The target is a MliC family protein from Silvimonas.

Target sequence: MLHLAQKALVTGLLALPALAWATPEQINGRYECANGQAFTVQSNAEMSHVRIRYAYRILDLAQTPVASGAAWGDGEWLWHSKGADSFLEHDGNMIAFECHKVAD

Starting nanobody binder, numbered sequentially along its chain: QVQLVESGGGLVQAGGSLRLSCAASGFTEGITLMRWYRQAPGKEREWVAAIKTASGRAYYADSVKGRFTISRDNAKNTVYLQMNSLKPEDTAVYYCNVRRRLTASLSRSYWGQGTQVTVSA

Backbone model:
Amino acid sequence: MLHLAQKALVTGLLALPALAWATPEQINGRYECANGQAFTVQSNAEMSHVRIRYAYRILDLAQTPVASGAAWGDGEWLWHSKGADSFLEHDGNMIAFECHKVAD
Amino acid sequence: QVQLVESGGGLVQAGGSLRLSCAASGFTEGITLMRWYRQAPGKEREWVAAIKTASGRAYYADSVKGRFTISRDNAKNTVYLQMNSLKPEDTAVYYCNVRRRLTASLSRSYWGQGTQVTVSA
Repeated sequence: MLHLAQKALVTGLLALPALAWATPEQINGRYECANGQAFTVQSNAEMSHVRIRYAYRILDLAQTPVASGAAWGDGEWLWHSKGADSFLEHDGNMIAFECHKVAD
Repeated sequence: QVQLVESGGGLVQAGGSLRLSCAASGFTEGITLMRWYRQAPGKEREWVAAIKTASGRAYYADSVKGRFTISRDNAKNTVYLQMNSLKPEDTAVYYCNVRRRLTASLSRSYWGQGTQVTVSA
């Protein structure tokens, strides 16, 4: 018979987990970290890419799968965000941590 | 608003010790992180140490690790920096900073006025 029984198609949309619910408006802005580092984040509409201005660098990062929260990377840099906390890694070394978006 | 008052700065010889204090007052609900920064003449302000108010977890810049200890007294909304084995390059104005959470996704930092630490050779 047909294999249509696929369930599948509940596609749709499943499911997006949790929380990613954040929007560009919610993640765009200036971030200050516990160790004094700071950077700005600007995402595209789909939040599949972010541009981070850090020190004298511009990092263009693409979304990368993670177990919880959301992350963007380019193989060298990684920005990982979960709830209000985030951190920035360079070559696997956490160079900025406990980063929070700040008002004004 | 959060008001921060630092104290404990002064002149000390190399190898000596000082203990800085910073008391927070005003709208202190929601302070989640307390920090020390320093700025030497002609240099940019740099981070020195941080402590999370709930867990007490502490972090240090590499240049002070092993010599400085940050601690807090939550009942007094006060953060301390014990500075041992001081070096002339530790000479700076030391600033207290706190992070206060405003909403689930937004925070704000507040600064003290600074206290001078001078380490003579």

Every structure and effect described here is computed, not measured, and each outcome rests on a model's assessment of the predicted interface.

## Mutant 1: S107L

Binder Ser107, in CDR3, hydrogen-bonds to target His100 and pairs backbone to backbone with target Lys101 and Ala103. With S107L, the predicted affinity falls sharply. The model cannot place the mutant reliably, so there are no new contacts to read. Leucine may be too bulky where the backbones lie so close.

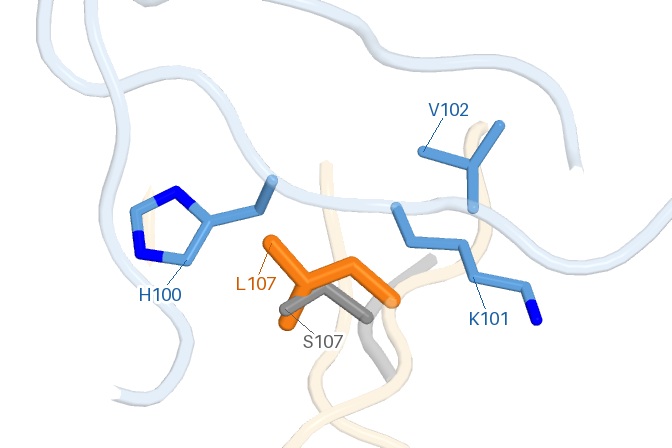
S107L near target His100, Lys101 and Val102, with the old side chain gray, the new one orange and target residues blue. Dashes in these pictures mark polar contacts in a single prediction; a bond that most other predictions lack is treated as absent in the text.

## Mutant 2: R99L/R108A

In CDR3, binder Arg99 hydrogen-bonds to the backbone of target Glu32 and Glu98, and both bonds to and rests against target His100. Binder Arg108 grazes target Ala103 and Asp104. Applied to this binder, R99L/R108A is predicted to be detrimental.

Leu99 keeps only the packing on His100, and Ala108 brushes Ala103. Binder Ser107 loses its bond to His100, while binder Arg35 gains a salt bridge to Glu32 and binder Tyr59 meets target Ala34. Neither mutation can be singled out as the cause.

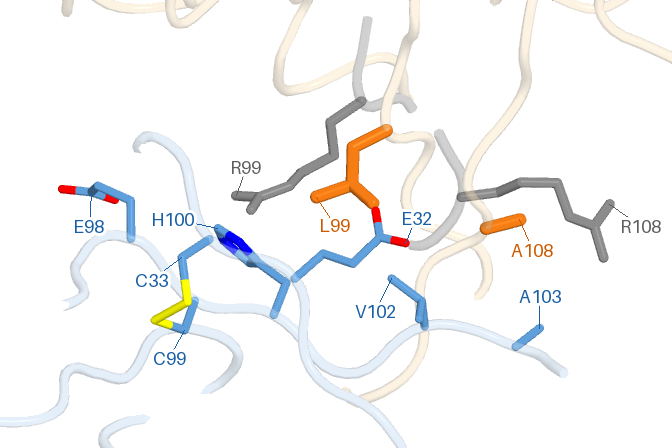
R99L/R108A near target Glu32, Glu98, His100 and Ala103.

## Mutant 3: R101F

Binder Arg101, in CDR3, makes only glancing contact with target Ala84 and His100. The predicted outcome of R101F for engagement of the target is a loss. No dependable pose emerges, and the arginine's slight contacts do not explain the cost.

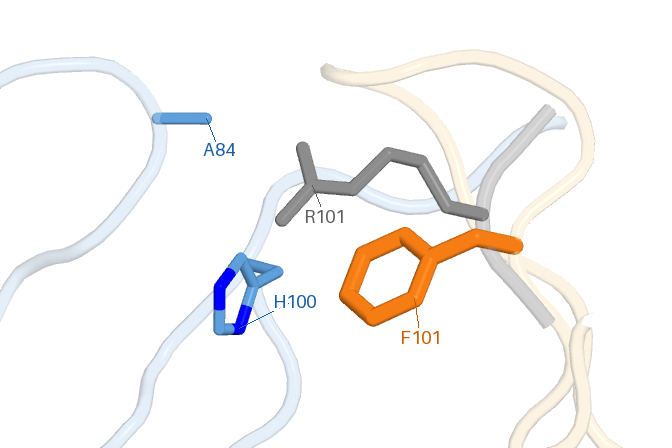
R101F near target Ala84 and His100.

## Mutant 4: S109L

Binder Ser109, in CDR3, hydrogen-bonds to target Glu32. S109L is expected to leave the binder holding the target more tightly, and it becomes the running best.

Leu109 packs against target Glu32 and Val102. Covering the valine and the glutamate's carbon stem plausibly outweighs the serine's bond, along with those lost between binder Arg99 and Glu32 and between binder Ser107 and target His100.

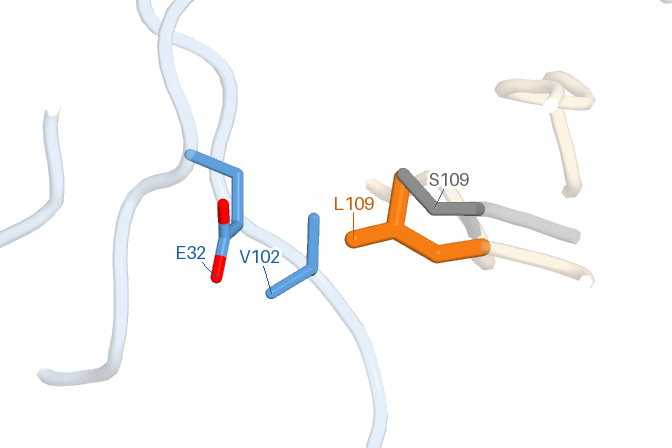
S109L near target Glu32 and Val102.

## Mutant 5: R99Q

Binder Arg99 now bonds to the backbone of target Glu98 and lies against target His100. In this model, R99Q appears to leave the binder no better or worse at binding, and is not kept. Gln99 hydrogen-bonds to His100, and binder Tyr37 regains contact with target Gly36. The positive charge at this position seems dispensable.

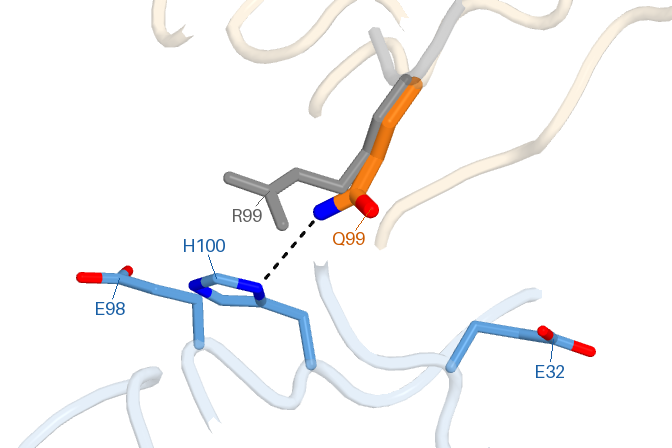
R99Q near target Glu32, Glu98 and His100.

## Mutant 6: T32I/R99I

Binder Thr32, in CDR1, has no stable contact, while binder Arg99 touches target Glu98 and His100. With T32I/R99I, the predicted affinity rises, and both mutations enter the running best.

Ile32 packs on His100, Ile99 only skims target Glu32, and binder Arg35 forms a salt bridge with that glutamate. Nonpolar cover for the histidine ring may help, as may removing a positive charge near Arg35, but the contributions cannot be separated.

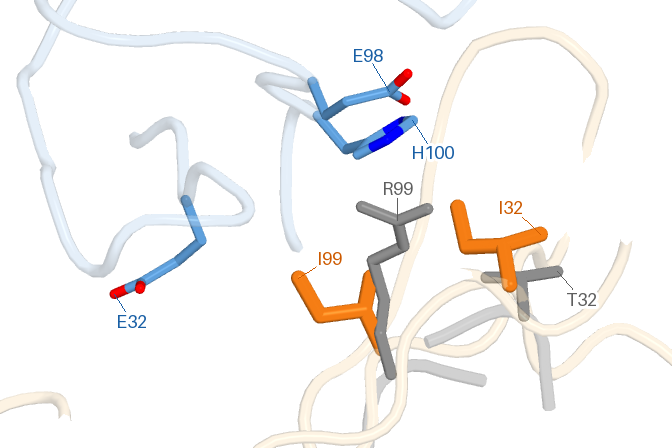
T32I/R99I near target Glu32, Glu98 and His100.

## Mutant 7: S105F

Binder Ser105, in CDR3, lightly touches target Ala84 and Lys101. S105F is predicted to be neutral for binding and is not carried forward. Phe105 reaches target Gln26 and Gly83, but extra contact at this edge of the site apparently adds little.

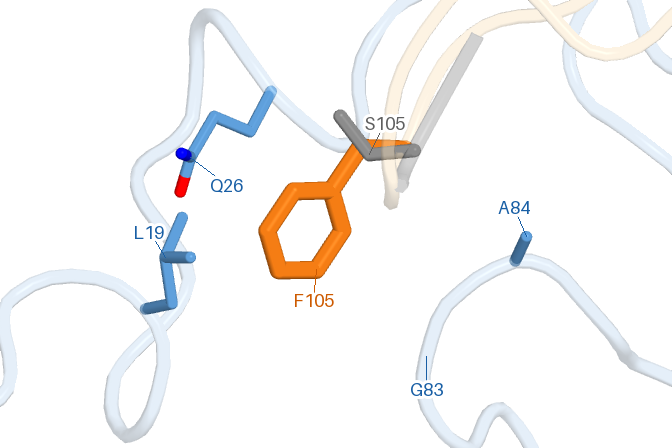
S105F near target Gln26, Gly83 and Ala84.

## Mutant 8: L33N/R35K

In CDR1, binder Leu33 and Arg35 both pack on target Ala34. Arg35 also makes the salt bridge to target Glu32 and bonds to the backbone of target Cys33. The computed outcome of L33N/R35K is a large loss.

Lys35 retains only the salt bridge, Asn33 scarcely reaches Ala34 and target Glu98, and binder Trp47 loses its bond to the Ala34 backbone. Preserving the charge is not enough in this double mutant, probably because the grip around Ala34 loosens.

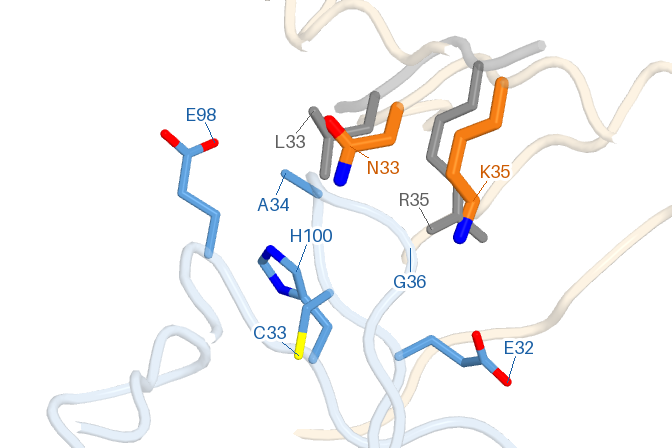
L33N/R35K near target Glu32, Cys33, Ala34 and Glu98.

## Mutant 9: K52Y/L106R

Binder Lys52, in CDR2, lies against target Glu98 and forms a salt bridge with it. Binder Leu106, in CDR3, rests on target Lys101, Val102 and Ala103. K52Y/L106R is expected to leave the binder holding the target far less tightly. The model finds no reliable arrangement. A bulky ring beside Glu98 or a charge on Leu106's largely nonpolar patch could be responsible.

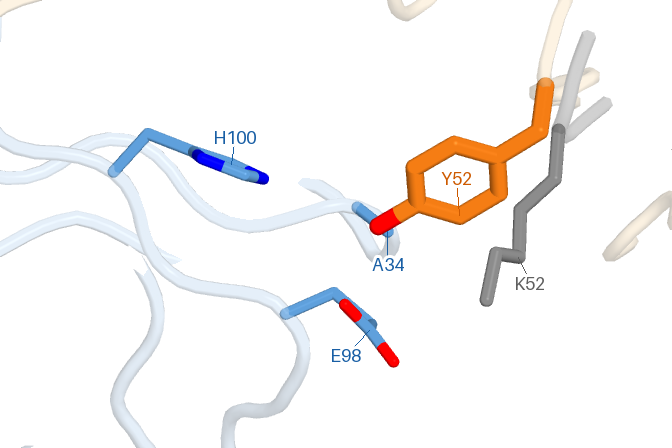
K52Y near target Ala34, Glu98 and His100.

## Mutant 10: S107L

In the running best, binder Ser107 keeps only its backbone pairing with target Lys101 and Ala103. In this model, S107L again leaves the binder much worse at binding, with no trustworthy pose. The serine had already lost its bond to target His100, so leucine's bulk is the likelier problem.

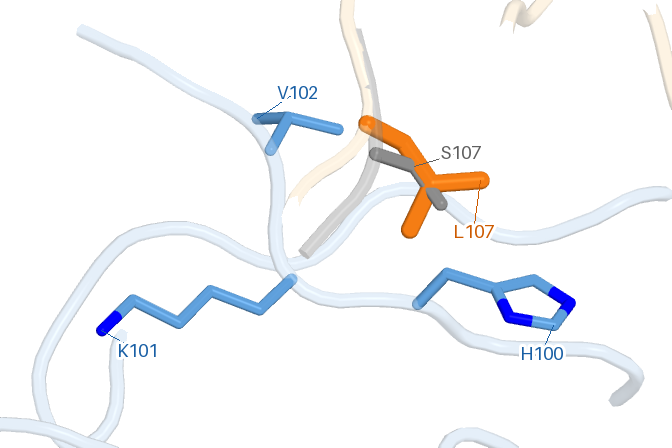
S107L near target His100, Lys101 and Val102.

## Mutant 11: I32M

Binder Ile32 packs against target His100. With I32M, the predicted affinity stays about where it was, and isoleucine is retained. Met32 covers the same ring, suggesting that a flexible nonpolar chain serves as well as a branched one.

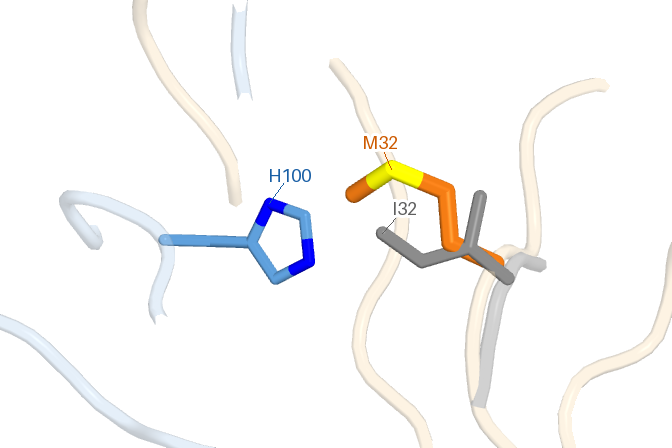
I32M near target His100.

## Mutant 12: L106M/S107G

Binder Leu106 lies along target Lys101, Val102 and Ala103, and binder Ser107 pairs with the backbone there. L106M/S107G is predicted to be detrimental to binding. Met106 and Gly107 preserve these contacts, so the contacts do not explain the result. Both residues are more flexible, which could make the loop costlier to order.

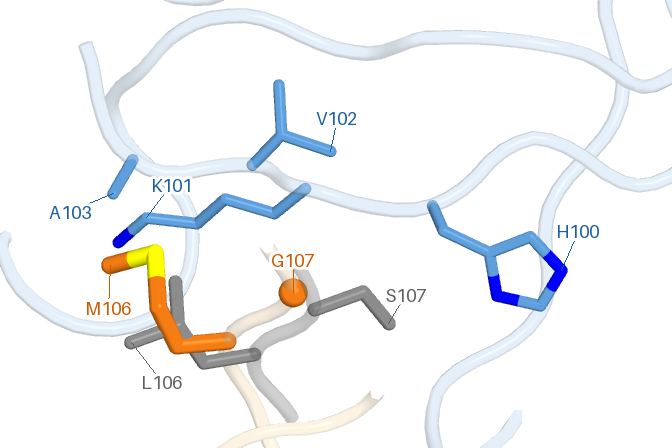
L106M/S107G near target His100, Lys101, Val102 and Ala103.

## Mutant 13: I32V

Binder Ile32 again starts against target His100. The predicted outcome of I32V is essentially no change, and the running best stands. Val32 still packs on the histidine, now joined by binder Ile99. This position seems to accept nonpolar side chains of several sizes.

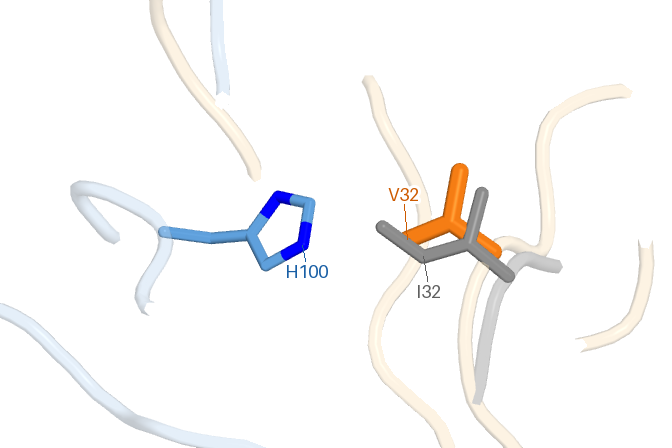
I32V near target His100.

## Mutant 14: K52Y

Binder Lys52, the salt-bridge partner of target Glu98, now changes alone. K52Y is expected to leave the binder holding the target much less tightly. Tyr52 packs on target Ala34 and Glu98 but makes no polar bond, and its ring may crowd the site. Since this mutation suffices for a large loss, mutant 9 says little about L106R.

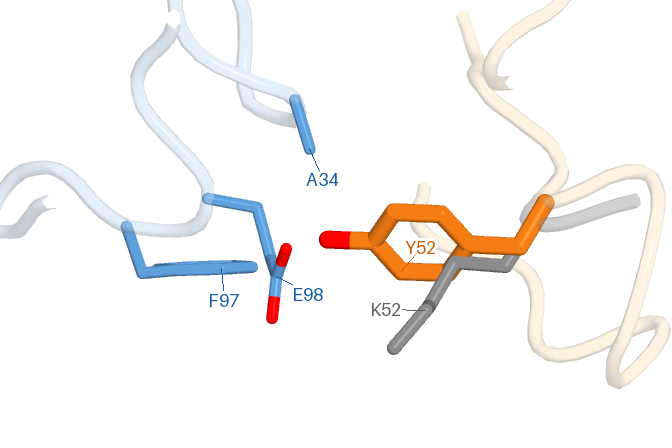
K52Y near target Ala34, Phe97 and Glu98.

## Mutant 15: R35I

Binder Arg35 engages target Glu32 by charge, the Cys33 backbone by hydrogen bonding and Ala34 by packing. In this model, R35I leaves the binder far worse at binding. Ile35 hardly reaches Cys33 and Ala34, and renewed contact between binder Tyr37 and target Gly36 does not compensate. Arginine's length and polar tip both seem to matter.

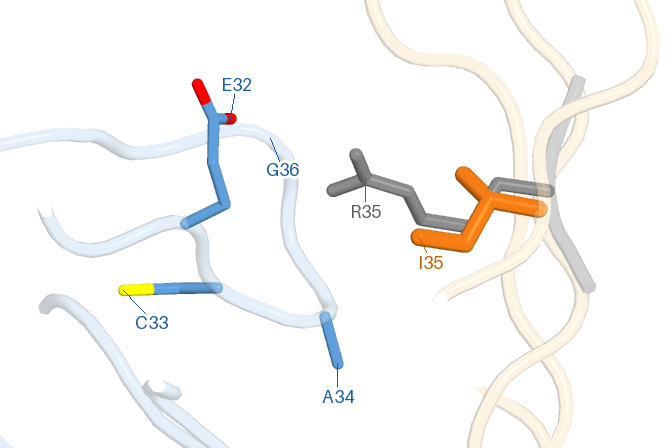
R35I near target Glu32, Cys33, Ala34 and Gly36.

## Mutant 16: K52N

Binder Lys52 still packs and pairs with target Glu98. With K52N, the predicted affinity rises, and the mutation joins the running best. Asn52 hydrogen-bonds to Glu98, while binder Leu33 and Tyr59 now pack against it too. A shorter side chain probably lets these neighbors close in, repaying the lost salt bridge.

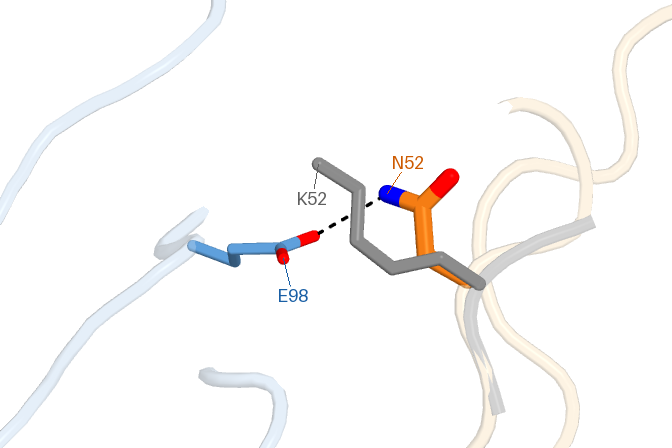
K52N near target Glu98.

## Mutant 17: S107D/R108S

Binder Ser107 pairs with the backbone of target Lys101 and Ala103, and binder Arg108 just brushes Ala103. S107D/R108S is predicted to be strongly detrimental to binding.

Asp107 keeps the pairing and both bonds to and packs on target His100, which binder Ile99 also touches. Ser108 has no lasting contact, and binder Leu33 leaves target Glu98. The contacts hardly explain so large a drop. A more negative loop may suit this acidic site poorly, but neither mutation is isolated.

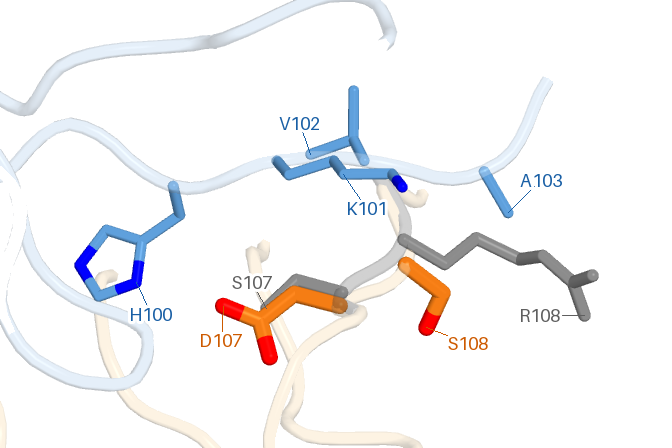
S107D/R108S near target His100, Lys101, Val102 and Ala103.

## Mutant 18: N52D

Binder Asn52 hydrogen-bonds to target Glu98. The computed outcome of N52D is little or no change, and asparagine stays. Asp52 packs on Glu98 despite their like charges. Together with the lysine and tyrosine results, this suggests that small size matters more here than charge.

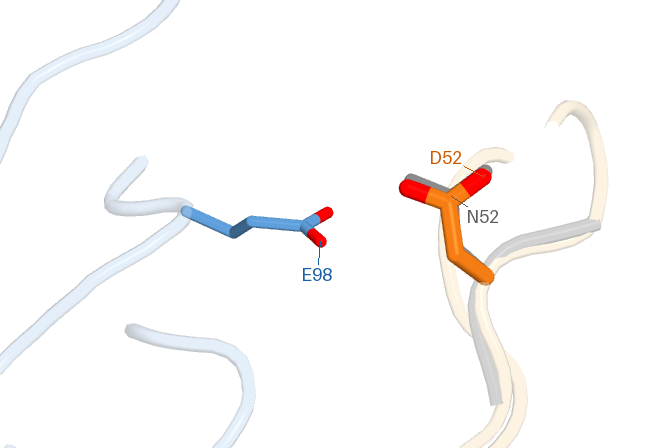
N52D near target Glu98.

## Mutant 19: R101F/L106F

Binder Arg101 grazes target Ala84, and binder Leu106 spans target Lys101, Val102 and Ala103. R101F/L106F is expected to leave the binder holding the target far less tightly. Phe101 still only grazes Ala84, and Phe106 keeps just Ala103. The ring may fit this strip poorly, although R101F was already unfavorable alone in the starting binder.

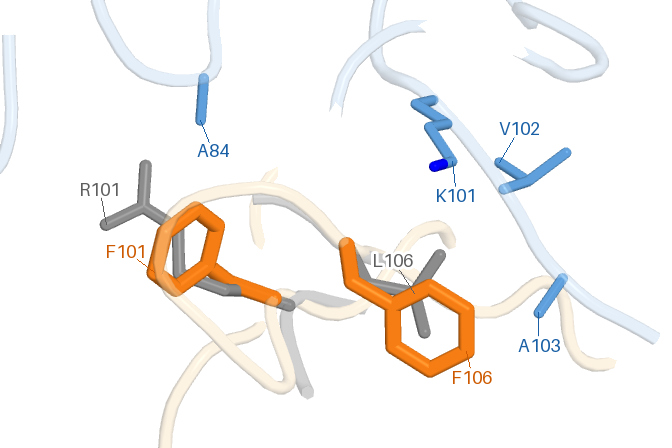
R101F/L106F near target Ala84, Lys101, Val102 and Ala103.

## The final design and the target's preferences

The best design overall is mutant 16, carrying T32I/K52N/R99I/S109L. It is predicted to bind far better than the starting nanobody, with a confidently modelled interface.

Final sequence: QVQLVESGGGLVQAGGSLRLSCAASGFTEGIILMRWYRQAPGKEREWVAAINTASGRAYYADSVKGRFTISRDNAKNTVYLQMNSLKPEDTAVYYCNVIRRLTASLSRLYWGQGTQVTVSA

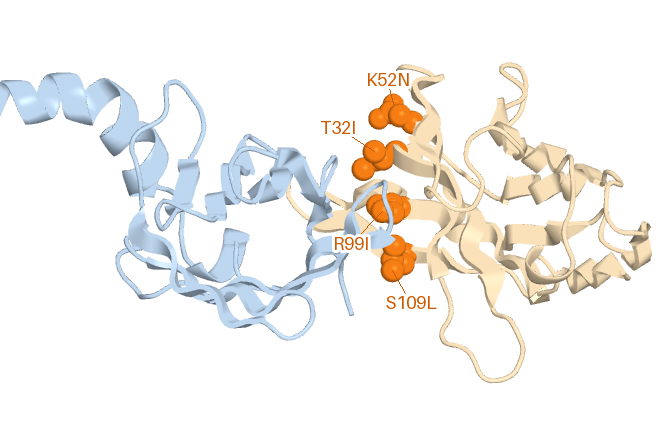
The final complex, with the target pale blue, the binder pale orange and side chains that differ from the start as orange spheres.

The interface rests on two target segments. Along target Glu32 to Gly36, the predictions favor arginine at binder position 35, which combines a salt bridge, a backbone hydrogen bond and packing. Binder Leu33, Trp47 and Tyr59 complete the enclosure of target Ala34.

Along target Phe97 to Ala103, they favor a short polar residue at binder position 52, leaving room for binder Leu33 and Tyr59 around target Glu98. Isoleucine, valine or methionine at binder position 32 covers target His100, and binder position 99 needs no charge. In CDR3, the preferred set is serine at 107 for close backbone pairing, with leucines at 106 and 109 against target Val102, though 106 was never changed alone.

The predictions argue against shortening binder Arg35 and against tyrosine at 52, leucine at 107 or phenylalanine at 101. Both double mutants that remove binder Arg108 also fare worse, so it is prudent to keep it. Added bulk at binder position 105 brings no predicted gain.